The target is ATP synthase subunit F from Candidatus Bathyarchaeota.

Target sequence: MIGYVIGDGDMVTGFRLVGVDGVEVASVDEAKQALDKALALSDVGIIVISQAYSTDPAIRDQIDKVRQERITPLIVELPGSRGQSKYIPISSTISKILGIKI

Starting antibody Fv, with VH and VL each numbered sequentially: VH: EVQLVESGGDLVKPGGSLKLSCAASGFTFSDYIMSWVRQTPDKRLEWVATINDDGDDTYYPDTVKGRFTISRDNAKNTLYLQMSSLKSEDTAMYYCTRSLLDSFFKLNAMAYWGQGTSVTVSS VL: NIMMTQSPSSLAVSAGEKVTMNCKSSQSPYIPFIGRYSLAWYQQKPGQSPKLLIYWASRRHSGVPDRFTGSGSGTDFTLTISSVQTEDLAVYYCHQVDEDLIQTFGGGTKLEIK

Here is the predicted structure of the unmutated complex.
């Protein structure tokens, strides 16, 4: 099982430092396409998505449906307006709940 | 078919030591988080120890920390519990458990339980 | 330390009746980053090892009959058996895992069938 990050450049870079790859997105439409792609992959166990996008009604409905219907992936929603250095403590918090080593 | 078979339970005097084993089969042992849970004579369940997939990380409640050591041998598909400085409060049925989901998920329910091995600590 | 309180400690009902039992935690098992409760329910029939019934507060484990329903939020959780069967004679335990992997079980609810 691998992770997948959907967010801005700071968020993607921050999670790559702990071995979680992702895609930088700049719009709700890009975030929705990235989410659809990640949900189609059978080996993705966790999706990390910025709340800048997860609050969109269509993305929200899809996240809620995934949580209701599927065991995997786990969907982690992170607050927006964070600098790159603020994601490093969050990555260590995620490793407490996942088998990702730093 | 997942199988977990505990062994090594015995009658021991206070202050003594004992090593429990759990033989695992029917799954890829190295993919799962393993735990020990005990059931005291009053039927209460108490978590005793948890170990991650490769054995690097171990977790204990304060009641057994420093006295008990969980370990695993992935080549032998075996989980262990080394118990020392045993007290009468350690009298219980000891269960080996496997996580529901693989080790990617640390926060996991215990889907498979062995039959247990009985430990009695009595003077 | 997390305290988990189950109520009632025991009850007896006739087959076909609805049963509700409760689990209250001193600390919510909610995991904010994944939007789930790390709370489970186990059934232990006489002379048997515990078996997983419910995980993530409300998801049935494979093979668990539909009459078992987990629900709740915050610190208050409920296991409901919609129509009790004679084979449901057991002790039921709730369980949580916190973010530091500390695990706590409730004291159990003993269900007897008249």
């Amino acid at each position: 099982m691998i992770g997948y990050v959907i967010g801005d450049g700071d968020m993607v870079t921050g999670f790559r430092l702990v071995g979680v790859d992702g895609v930088e997105v700049a719009s709700v439409d890009e975030a929705k396409q990235a989410l659809d792609k990640a949900l189609a992959l059978s080996d993705v166990g966790i999706i990390v998505i910025s709340q800048a996008y997860s609050t969109d009604p269509a993305i929200r409905d899809q996240i809620d449906k995934v949580r209701q219907e599927r065991i995997t992936p786990l969907i982690v929603e992170l607050p927006g307006s964070r600098g790159q250095s603020k994601y490093i403590p969050i990555s260590s918090t995620i490793s407490k709940i996942l088998g990702i080593k730093i | 078919e997942v199988q977990l078979v505990e062994s090594g339970g015995d009658l021991v005097k206070p202050g003594g030591s004992l090593k429990l084993s759990c033989a695992a089969s029917g799954f890829t042992f190295s993919d799962y988080i393993m735990s020990w849970v005990r059931q005291t004579p009053d039927k209460r369940l108490e978590w005793v120890a948890t170990i991650n997939d490769d054995g690097d990380d171990t977790y204990y409640p304060d009641t057994v920390k420093g006295r008990f050591t969980i370990s695993r041998d992935n080549a032998k598909n075996t989980l262990y519990l080394q118990m020392s400085s045993l007290k009468s409060e350690d009298t219980a049925m000891y269960y080996c458990t496997r996580s529901l989901l693989d080790s990617f998920f640390k926060l996991n329910a215990m889907a498979y339980w062995g039959q247990g091995t009985s430990v009695t600590v009595s003077s | 330390n997390i305290m988990m309180t189950q109520s009632p400690s025991s009850l007896a009902v006739s087959a076909g009746e609805k049963v509700t039992m409760n689990c209250k935690s001193s600390q919510s098992p909610y995991i904010p980053f994944i939007g789930r409760y790390s709370l489970a329910w186990y059934q232990q029939k006489p002379g048997q090892s515990p078996k997983l019934l419910i995980y993530w507060a409300s998801r049935r484990h494979s093979g668990v009959p539909d009459r078992f329903t987990g629900s709740g939020s915050g610190t208050d959780f409920t296991l409901t058996i919609s129509s009790v069967q004679t084979e449901d004679l057991a002790v039921y335990y709730c369980h949580q895992v916190d973010e530091d992997l500390i695990q706590t079980f409730g004291g159990g609810t003993k269900l007897e069938i008249k």

All structures and binding effects here come from computation, not measurement.

Problem: Step 1 swaps VL Tyr55→Val, in the framework beside CDR-L2. How does it compare with the starting design?

Solution: The modelled interaction gets stronger. Tyrosine only grazes target Ile71, whereas valine rests against it, and VH Leu101 and Phe105 gain contacts too. A compact hydrophobic group probably lets the surfaces settle together. This design becomes the parent.

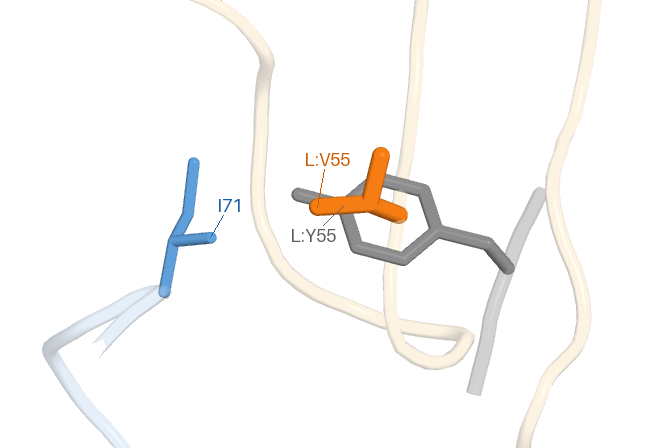
VL Tyr55→Val beside target Ile71, with the old side chain gray, the new one orange and target residues blue. Only one of the repeated predictions is pictured each time, with dashes for its possible hydrogen bonds; the text follows the consensus of the predictions, so the two can differ.

Problem: Step 2 combines VH Asp102→Gln in CDR-H3 with VL Phe33→His in CDR-L1. What happens?

Solution: Predicted binding is about unchanged, so the parent stays. Glutamine keeps aspartate's hydrogen bond to the backbone of target Met1. Histidine trades phenylalanine's contacts with target Ile90 and Thr93 for Ile97 and a backbone bond to Glu77, while VL Ile34 loses contacts. Gains and losses may cancel.

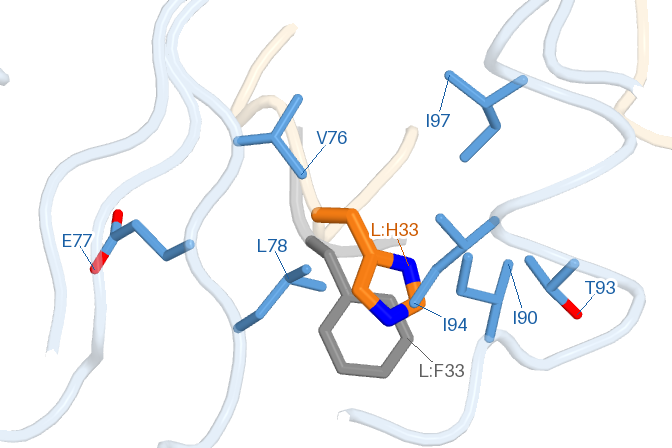
VL Phe33→His near target Glu77, Ile90, Thr93 and Ile97.

Problem: Step 3 makes VH Ser103→Ala and VH Phe104→Tyr in CDR-H3. What is their effect?

Solution: The modelled interaction holds level, and neither swap is kept. VH position 103 only brushes target Gly99 either way. Tyrosine fills much the same hydrophobic site as phenylalanine, among target Met1, Ile2, Ile46, Leu98 and Ile100. It loses Gly45 and adds a hydrogen bond to the Gly3 backbone, perhaps just repaying the cost of taking its hydroxyl out of water.

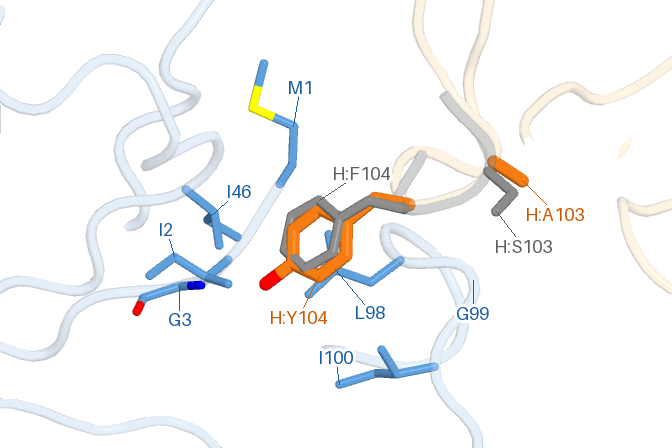
VH Ser103→Ala and Phe104→Tyr near target Met1, Gly3, Ile46 and Gly99.

Problem: Step 4 tries VL Phe33→Leu alone. How does it fare?

Solution: The modelled interaction becomes much stronger. Phenylalanine lies against target Ile90 and Thr93; leucine keeps Thr93 and reaches Val76 and Ile97, spanning a strand and a helix. The smaller, more flexible side chain probably fits this space better than a flat ring. The swap joins the parent.

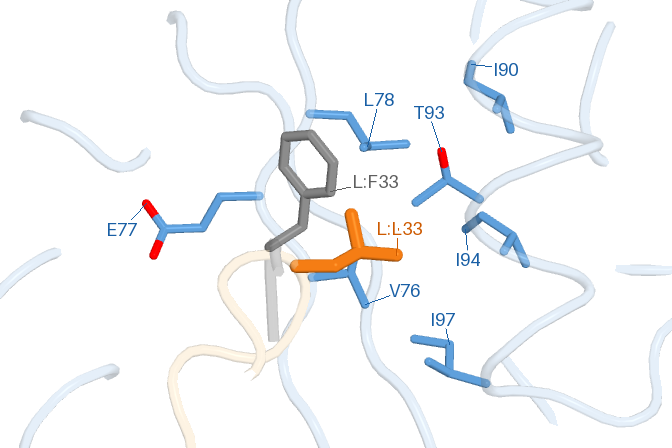
VL Phe33→Leu among target Val76, Ile90, Thr93 and Ile97.

Problem: Step 5 pairs VL Arg59→Lys in CDR-L2 with VL Glu99→Tyr in CDR-L3. What follows?

Solution: Predicted binding weakens, and the parent stands. Lysine reproduces arginine's contacts along target Gln68 to Ile71. Tyrosine leans on target Lys96, which glutamate hardly reaches, and VH Phe105 loses target Thr72. Removing a negative charge near Lys96 may hurt, but the swaps cannot be judged separately.

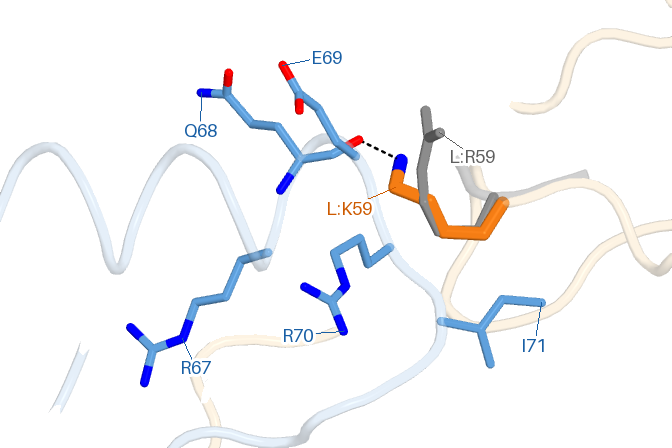
VL Arg59→Lys beside target Gln68, Glu69, Arg70 and Ile71.

Problem: Step 6 puts VL Trp56→Arg into CDR-L2. How does the interface respond?

Solution: The modelled interaction gets weaker, so tryptophan stays. Arginine retains the contact and backbone hydrogen bond with target Ile71 but loses Leu74. VL Arg36 also leaves Leu74 and sits near the like charge of target Arg67, and VH Asp102 releases target Met1. The broad ring seems to cover this hydrophobic patch better than a charged chain.

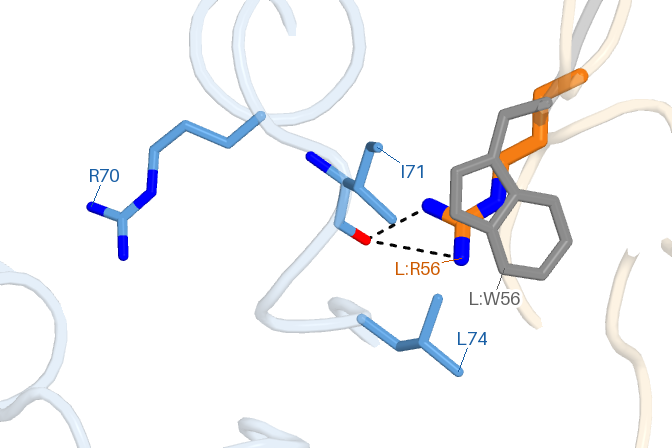
VL Trp56→Arg near target Arg70, Ile71 and Leu74.

Problem: Step 7 introduces VL Leu33→Arg and VL Gly35→Ser in CDR-L1. What is the result?

Solution: The modelled interaction is far weaker, and both are discarded. Arginine keeps target Thr93 but exchanges Val76 and Ile97 for Leu78. Serine presses on target Arg67, which glycine only skims. A positive charge near target Lys96 could be costly, as could losing glycine's backbone freedom.

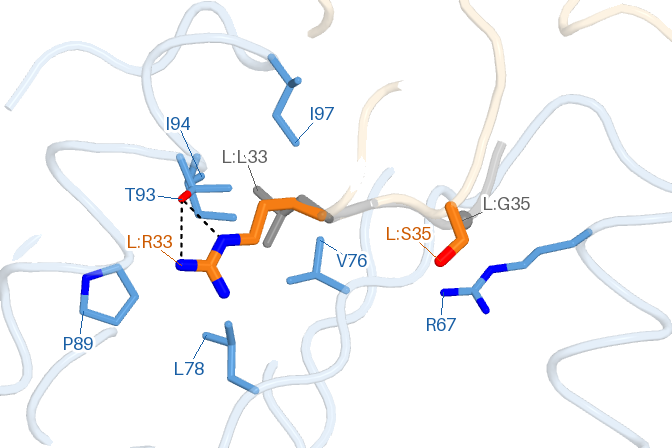
VL Leu33→Arg and Gly35→Ser near target Arg67, Val76, Leu78 and Ile97.

Problem: Step 8 tests VL Leu33→Glu. Where does that leave the design?

Solution: Predicted binding is about the same, and the parent keeps leucine. Glutamate gives up target Val76 and Thr93, holds Ile97 and forms a salt bridge with Lys96. The charge pair apparently compensates for lost packing, so this position need not be hydrophobic.

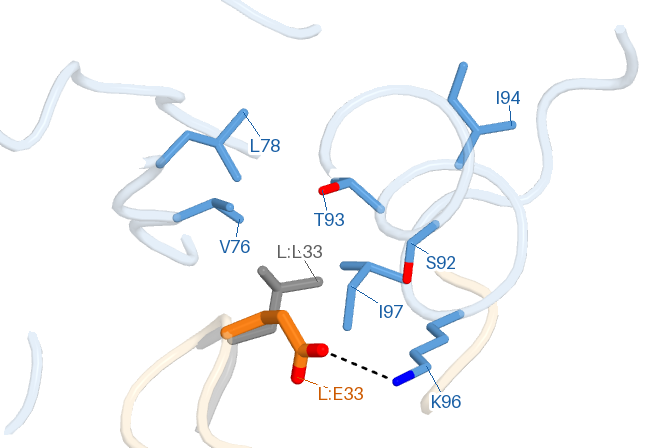
VL Leu33→Glu near target Val76, Thr93, Lys96 and Ile97.

Problem: Step 9 makes VL Leu101→Asn in CDR-L3. What does it do?

Solution: The modelled interaction hardly shifts, and the swap is not kept. Neither side chain has a lasting contact with the target, which probably explains why polarity matters little here.

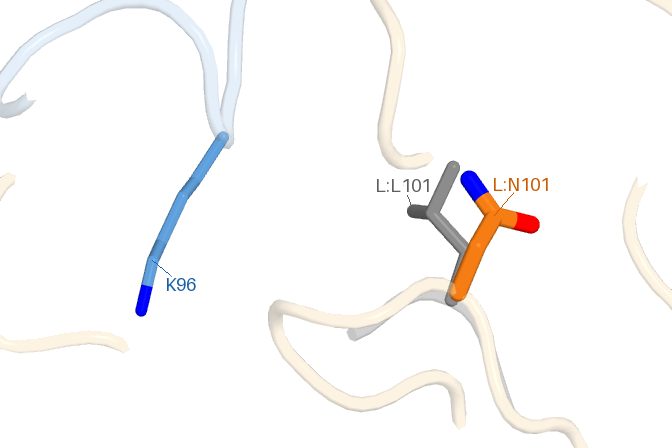
VL Leu101→Asn, shown with target Lys96.

Problem: Step 10 tries VH Leu101→Val in CDR-H3. How does it compare with the parent?

Solution: Predicted binding is much weaker, so leucine remains. Leucine nestles against target Ile71 and Thr72, while valine touches only Met1, and VL Arg59 loses Ile71 as well. Valine is shorter and branches nearer the backbone, which likely puts that target loop out of reach.

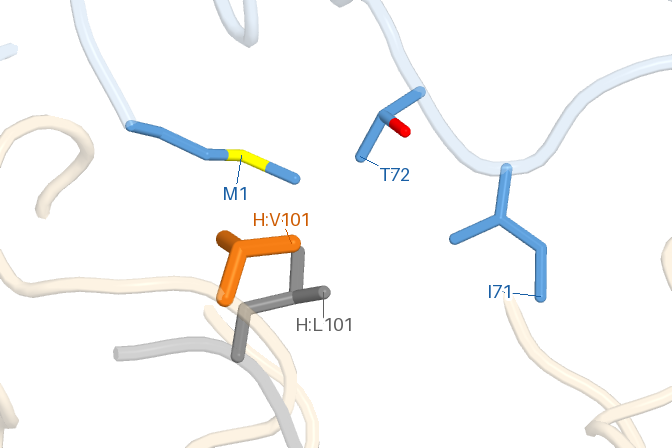
VH Leu101→Val near target Met1, Ile71 and Thr72.

Problem: Step 11 tries VH Leu101→Ile. What is the outcome?

Solution: The modelled interaction weakens, though less than with valine, and the parent is retained. Isoleucine likewise leaves target Ile71 and Thr72 for Met1, although VH Phe105 gains target Leu98. Since isoleucine matches leucine in size, the position of the branch appears to matter.

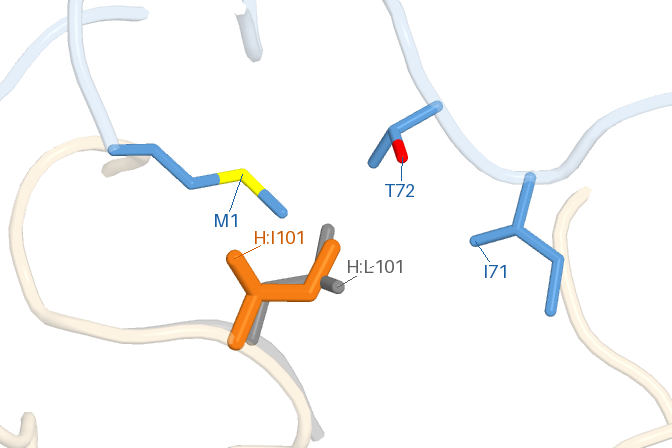
VH Leu101→Ile near target Met1, Ile71 and Thr72.

Problem: Step 12 combines VH Phe105→Ile in CDR-H3 with VL Arg59→Gln in CDR-L2. What happens?

Solution: The modelled interaction strengthens. Isoleucine keeps target Met1 and Leu74 and exchanges Gly45 and Thr72 for Ile46. Glutamine keeps the hydrogen bond to the target's Gln68 backbone and adds one to that of Arg70. VH Leu107 also gains a backbone bond with target Ile97. A snugger hydrophobic fit or less positive charge near target Arg70 could be responsible. Both swaps enter the parent.

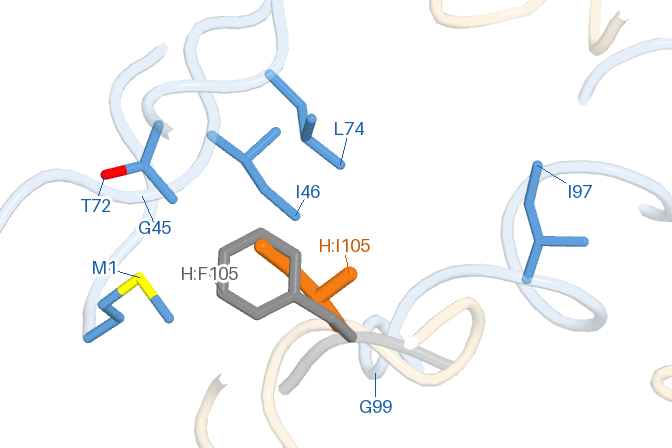
VH Phe105→Ile among target Met1, Ile46, Thr72 and Leu74.

Problem: Step 13 makes VL Leu33→Tyr in CDR-L1 and VL Arg60→Ile in CDR-L2. How do they fare?

Solution: Predicted binding declines, and neither is kept. Tyrosine abandons leucine's site among target Val76, Thr93, Ile94 and Ile97 for Leu78 and a backbone bond with Glu77. VH Leu107 loses target Ile97, and the salt bridge to target Lys96 passes from VL Asp100 to Glu99. VL position 60 stays marginal, so the ring is the likelier cause, though this is not isolated.

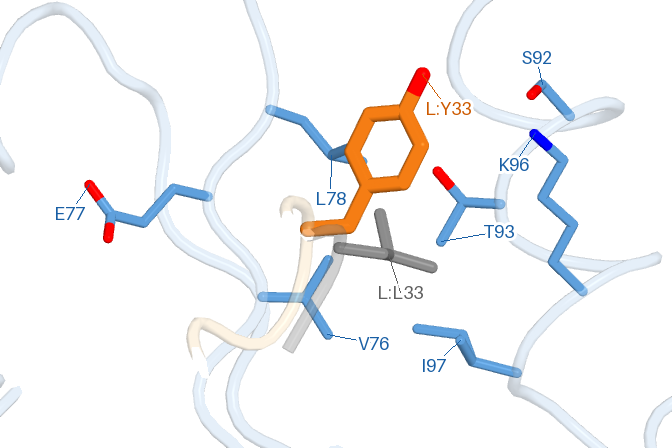
VL Leu33→Tyr near target Val76, Glu77, Leu78 and Ile97.

Problem: Step 14 pairs VH Asp102→Ala in CDR-H3 with VL Arg36→Tyr in CDR-L1. What follows?

Solution: The modelled interaction gets far weaker, leaving the parent in place. Alanine loses aspartate's contact and hydrogen bond with target Met1. Tyrosine still touches target Arg67 and Leu74 but lacks arginine's bonds to the backbone of Arg67, Arg70 and Pro73. VH Ile105 and VL Ile34 shed contacts too. Either lost polar anchor could account for the drop.

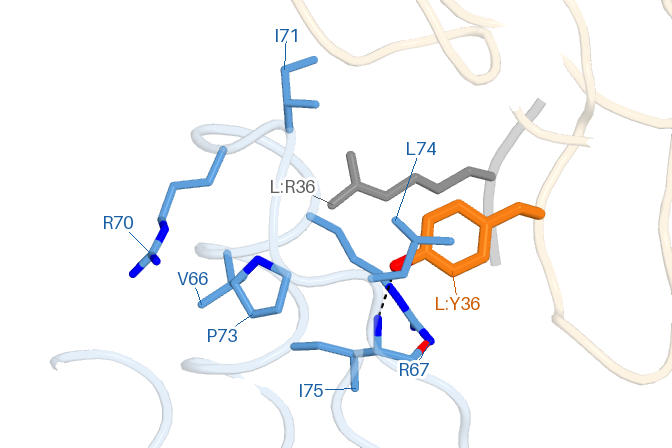
VL Arg36→Tyr near target Arg67, Arg70, Pro73 and Leu74.

Problem: Step 15 tests VL Ile34→Gln in CDR-L1. What is its effect?

Solution: Predicted binding falls sharply, so isoleucine stays. Glutamine preserves the backbone bond to target Arg67 and the Leu74 contact, and adds Ile97. However, VH Leu107 loses its hold on Ile97, and VL Arg36 rearranges its hydrogen bonds. An amide may be poorly satisfied among these hydrophobic residues, though the contacts do not fully explain so large a loss.

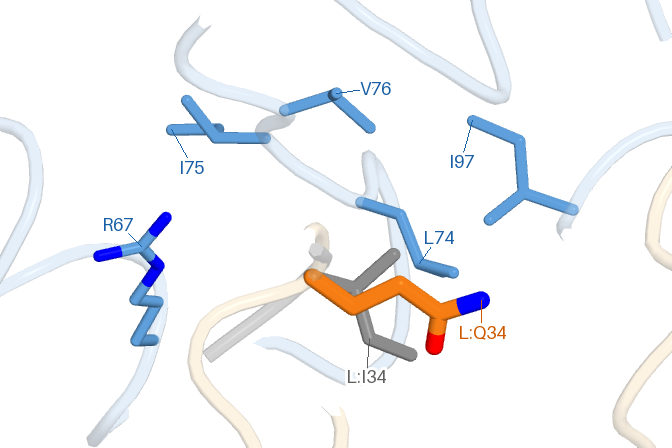
VL Ile34→Gln near target Arg67, Leu74 and Ile97.

Problem: Step 16 makes VL Leu33→His and VL Arg36→Lys. How does the design respond?

Solution: The modelled interaction is much weaker, and both are dropped. Histidine keeps target Thr93 and Ile97 but loses Val76 and Ile94. Lysine bonds to the backbone of target Arg67 and Arg70 but misses Pro73, perhaps because its amine spans less than arginine's guanidinium. Both swaps may contribute.

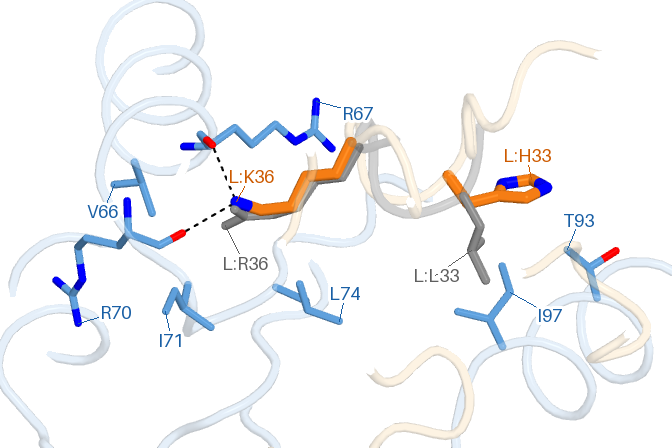
VL Leu33→His and Arg36→Lys near target Arg67, Arg70, Thr93 and Ile97.

Problem: Step 17 introduces VH Phe104→Gly and VL Arg36→Gly. What is the result?

Solution: Predicted binding weakens greatly, and the parent stands. In VH, glycine vacates the site formed by target Met1, Ile2, Gly3, Ile46 and Ile100 and loses the backbone bond with Gly99. In VL, glycine makes no stable contact where arginine held the target's backbone. Lost packing, lost bonds and floppier loops probably all count, in unknown shares.

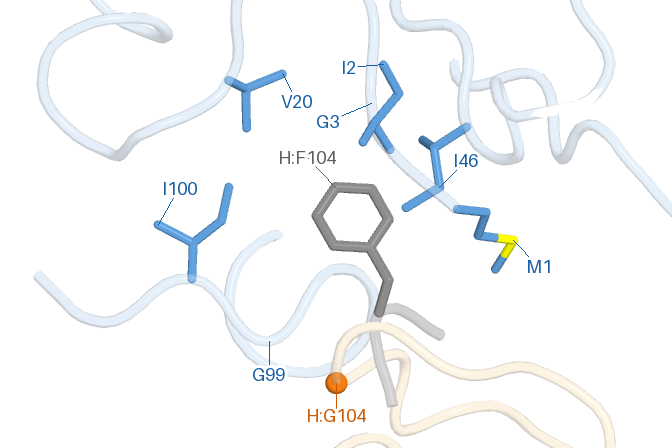
VH Phe104→Gly near target Met1, Ile2, Ile46 and Ile100.

The best design overall comes from step 12 and carries VH Phe105→Ile with VL Phe33→Leu, Tyr55→Val and Arg59→Gln. Its modelled interaction is far stronger than the starting design's, and its interface is predicted with confidence.

Final sequence: VH: EVQLVESGGDLVKPGGSLKLSCAASGFTFSDYIMSWVRQTPDKRLEWVATINDDGDDTYYPDTVKGRFTISRDNAKNTLYLQMSSLKSEDTAMYYCTRSLLDSFIKLNAMAYWGQGTSVTVSS VL: NIMMTQSPSSLAVSAGEKVTMNCKSSQSPYIPLIGRYSLAWYQQKPGQSPKLLIVWASQRHSGVPDRFTGSGSGTDFTLTISSVQTEDLAVYYCHQVDEDLIQTFGGGTKLEIK

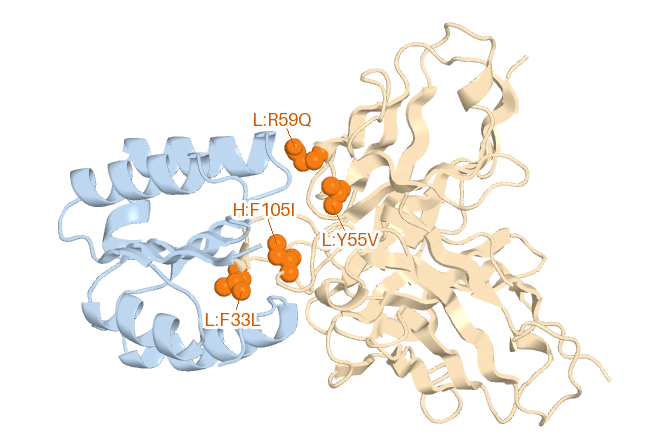
The final complex, with the target pale blue, the binder pale orange and side chains that differ from the start as orange spheres.

Against this target, the predictions favor well-shaped hydrophobic side chains. In CDR-H3, that means leucine at VH 101 for target Ile71 and Thr72, an aromatic ring at VH 104 for the site around Met1 and Ile46, and isoleucine beside it at VH 105. In VL, Ile34, Val55 and Trp56 cover target Ile71 and Leu74. VL 33 favors leucine against target Val76 and Ile97, or glutamate paired with Lys96.

The favored polar contacts largely reach the target's backbone: VL Arg36 and Gln59 along the stretch from Arg67 to Pro73, VH Asp102 at Met1, and VH Lys106 and Leu107 at Ile97. Salt bridges join VL Asp100 to target Lys96, and VH Asp54 and Asp56 to target Lys101.

The predictions argue against valine or isoleucine at VH 101, glutamine at VL 34, arginine at VL 56 and phenylalanine at VL 33. Other rings or arginine at VL 33, and any replacement of VL Arg36, also look unpromising, although those appear only in paired swaps.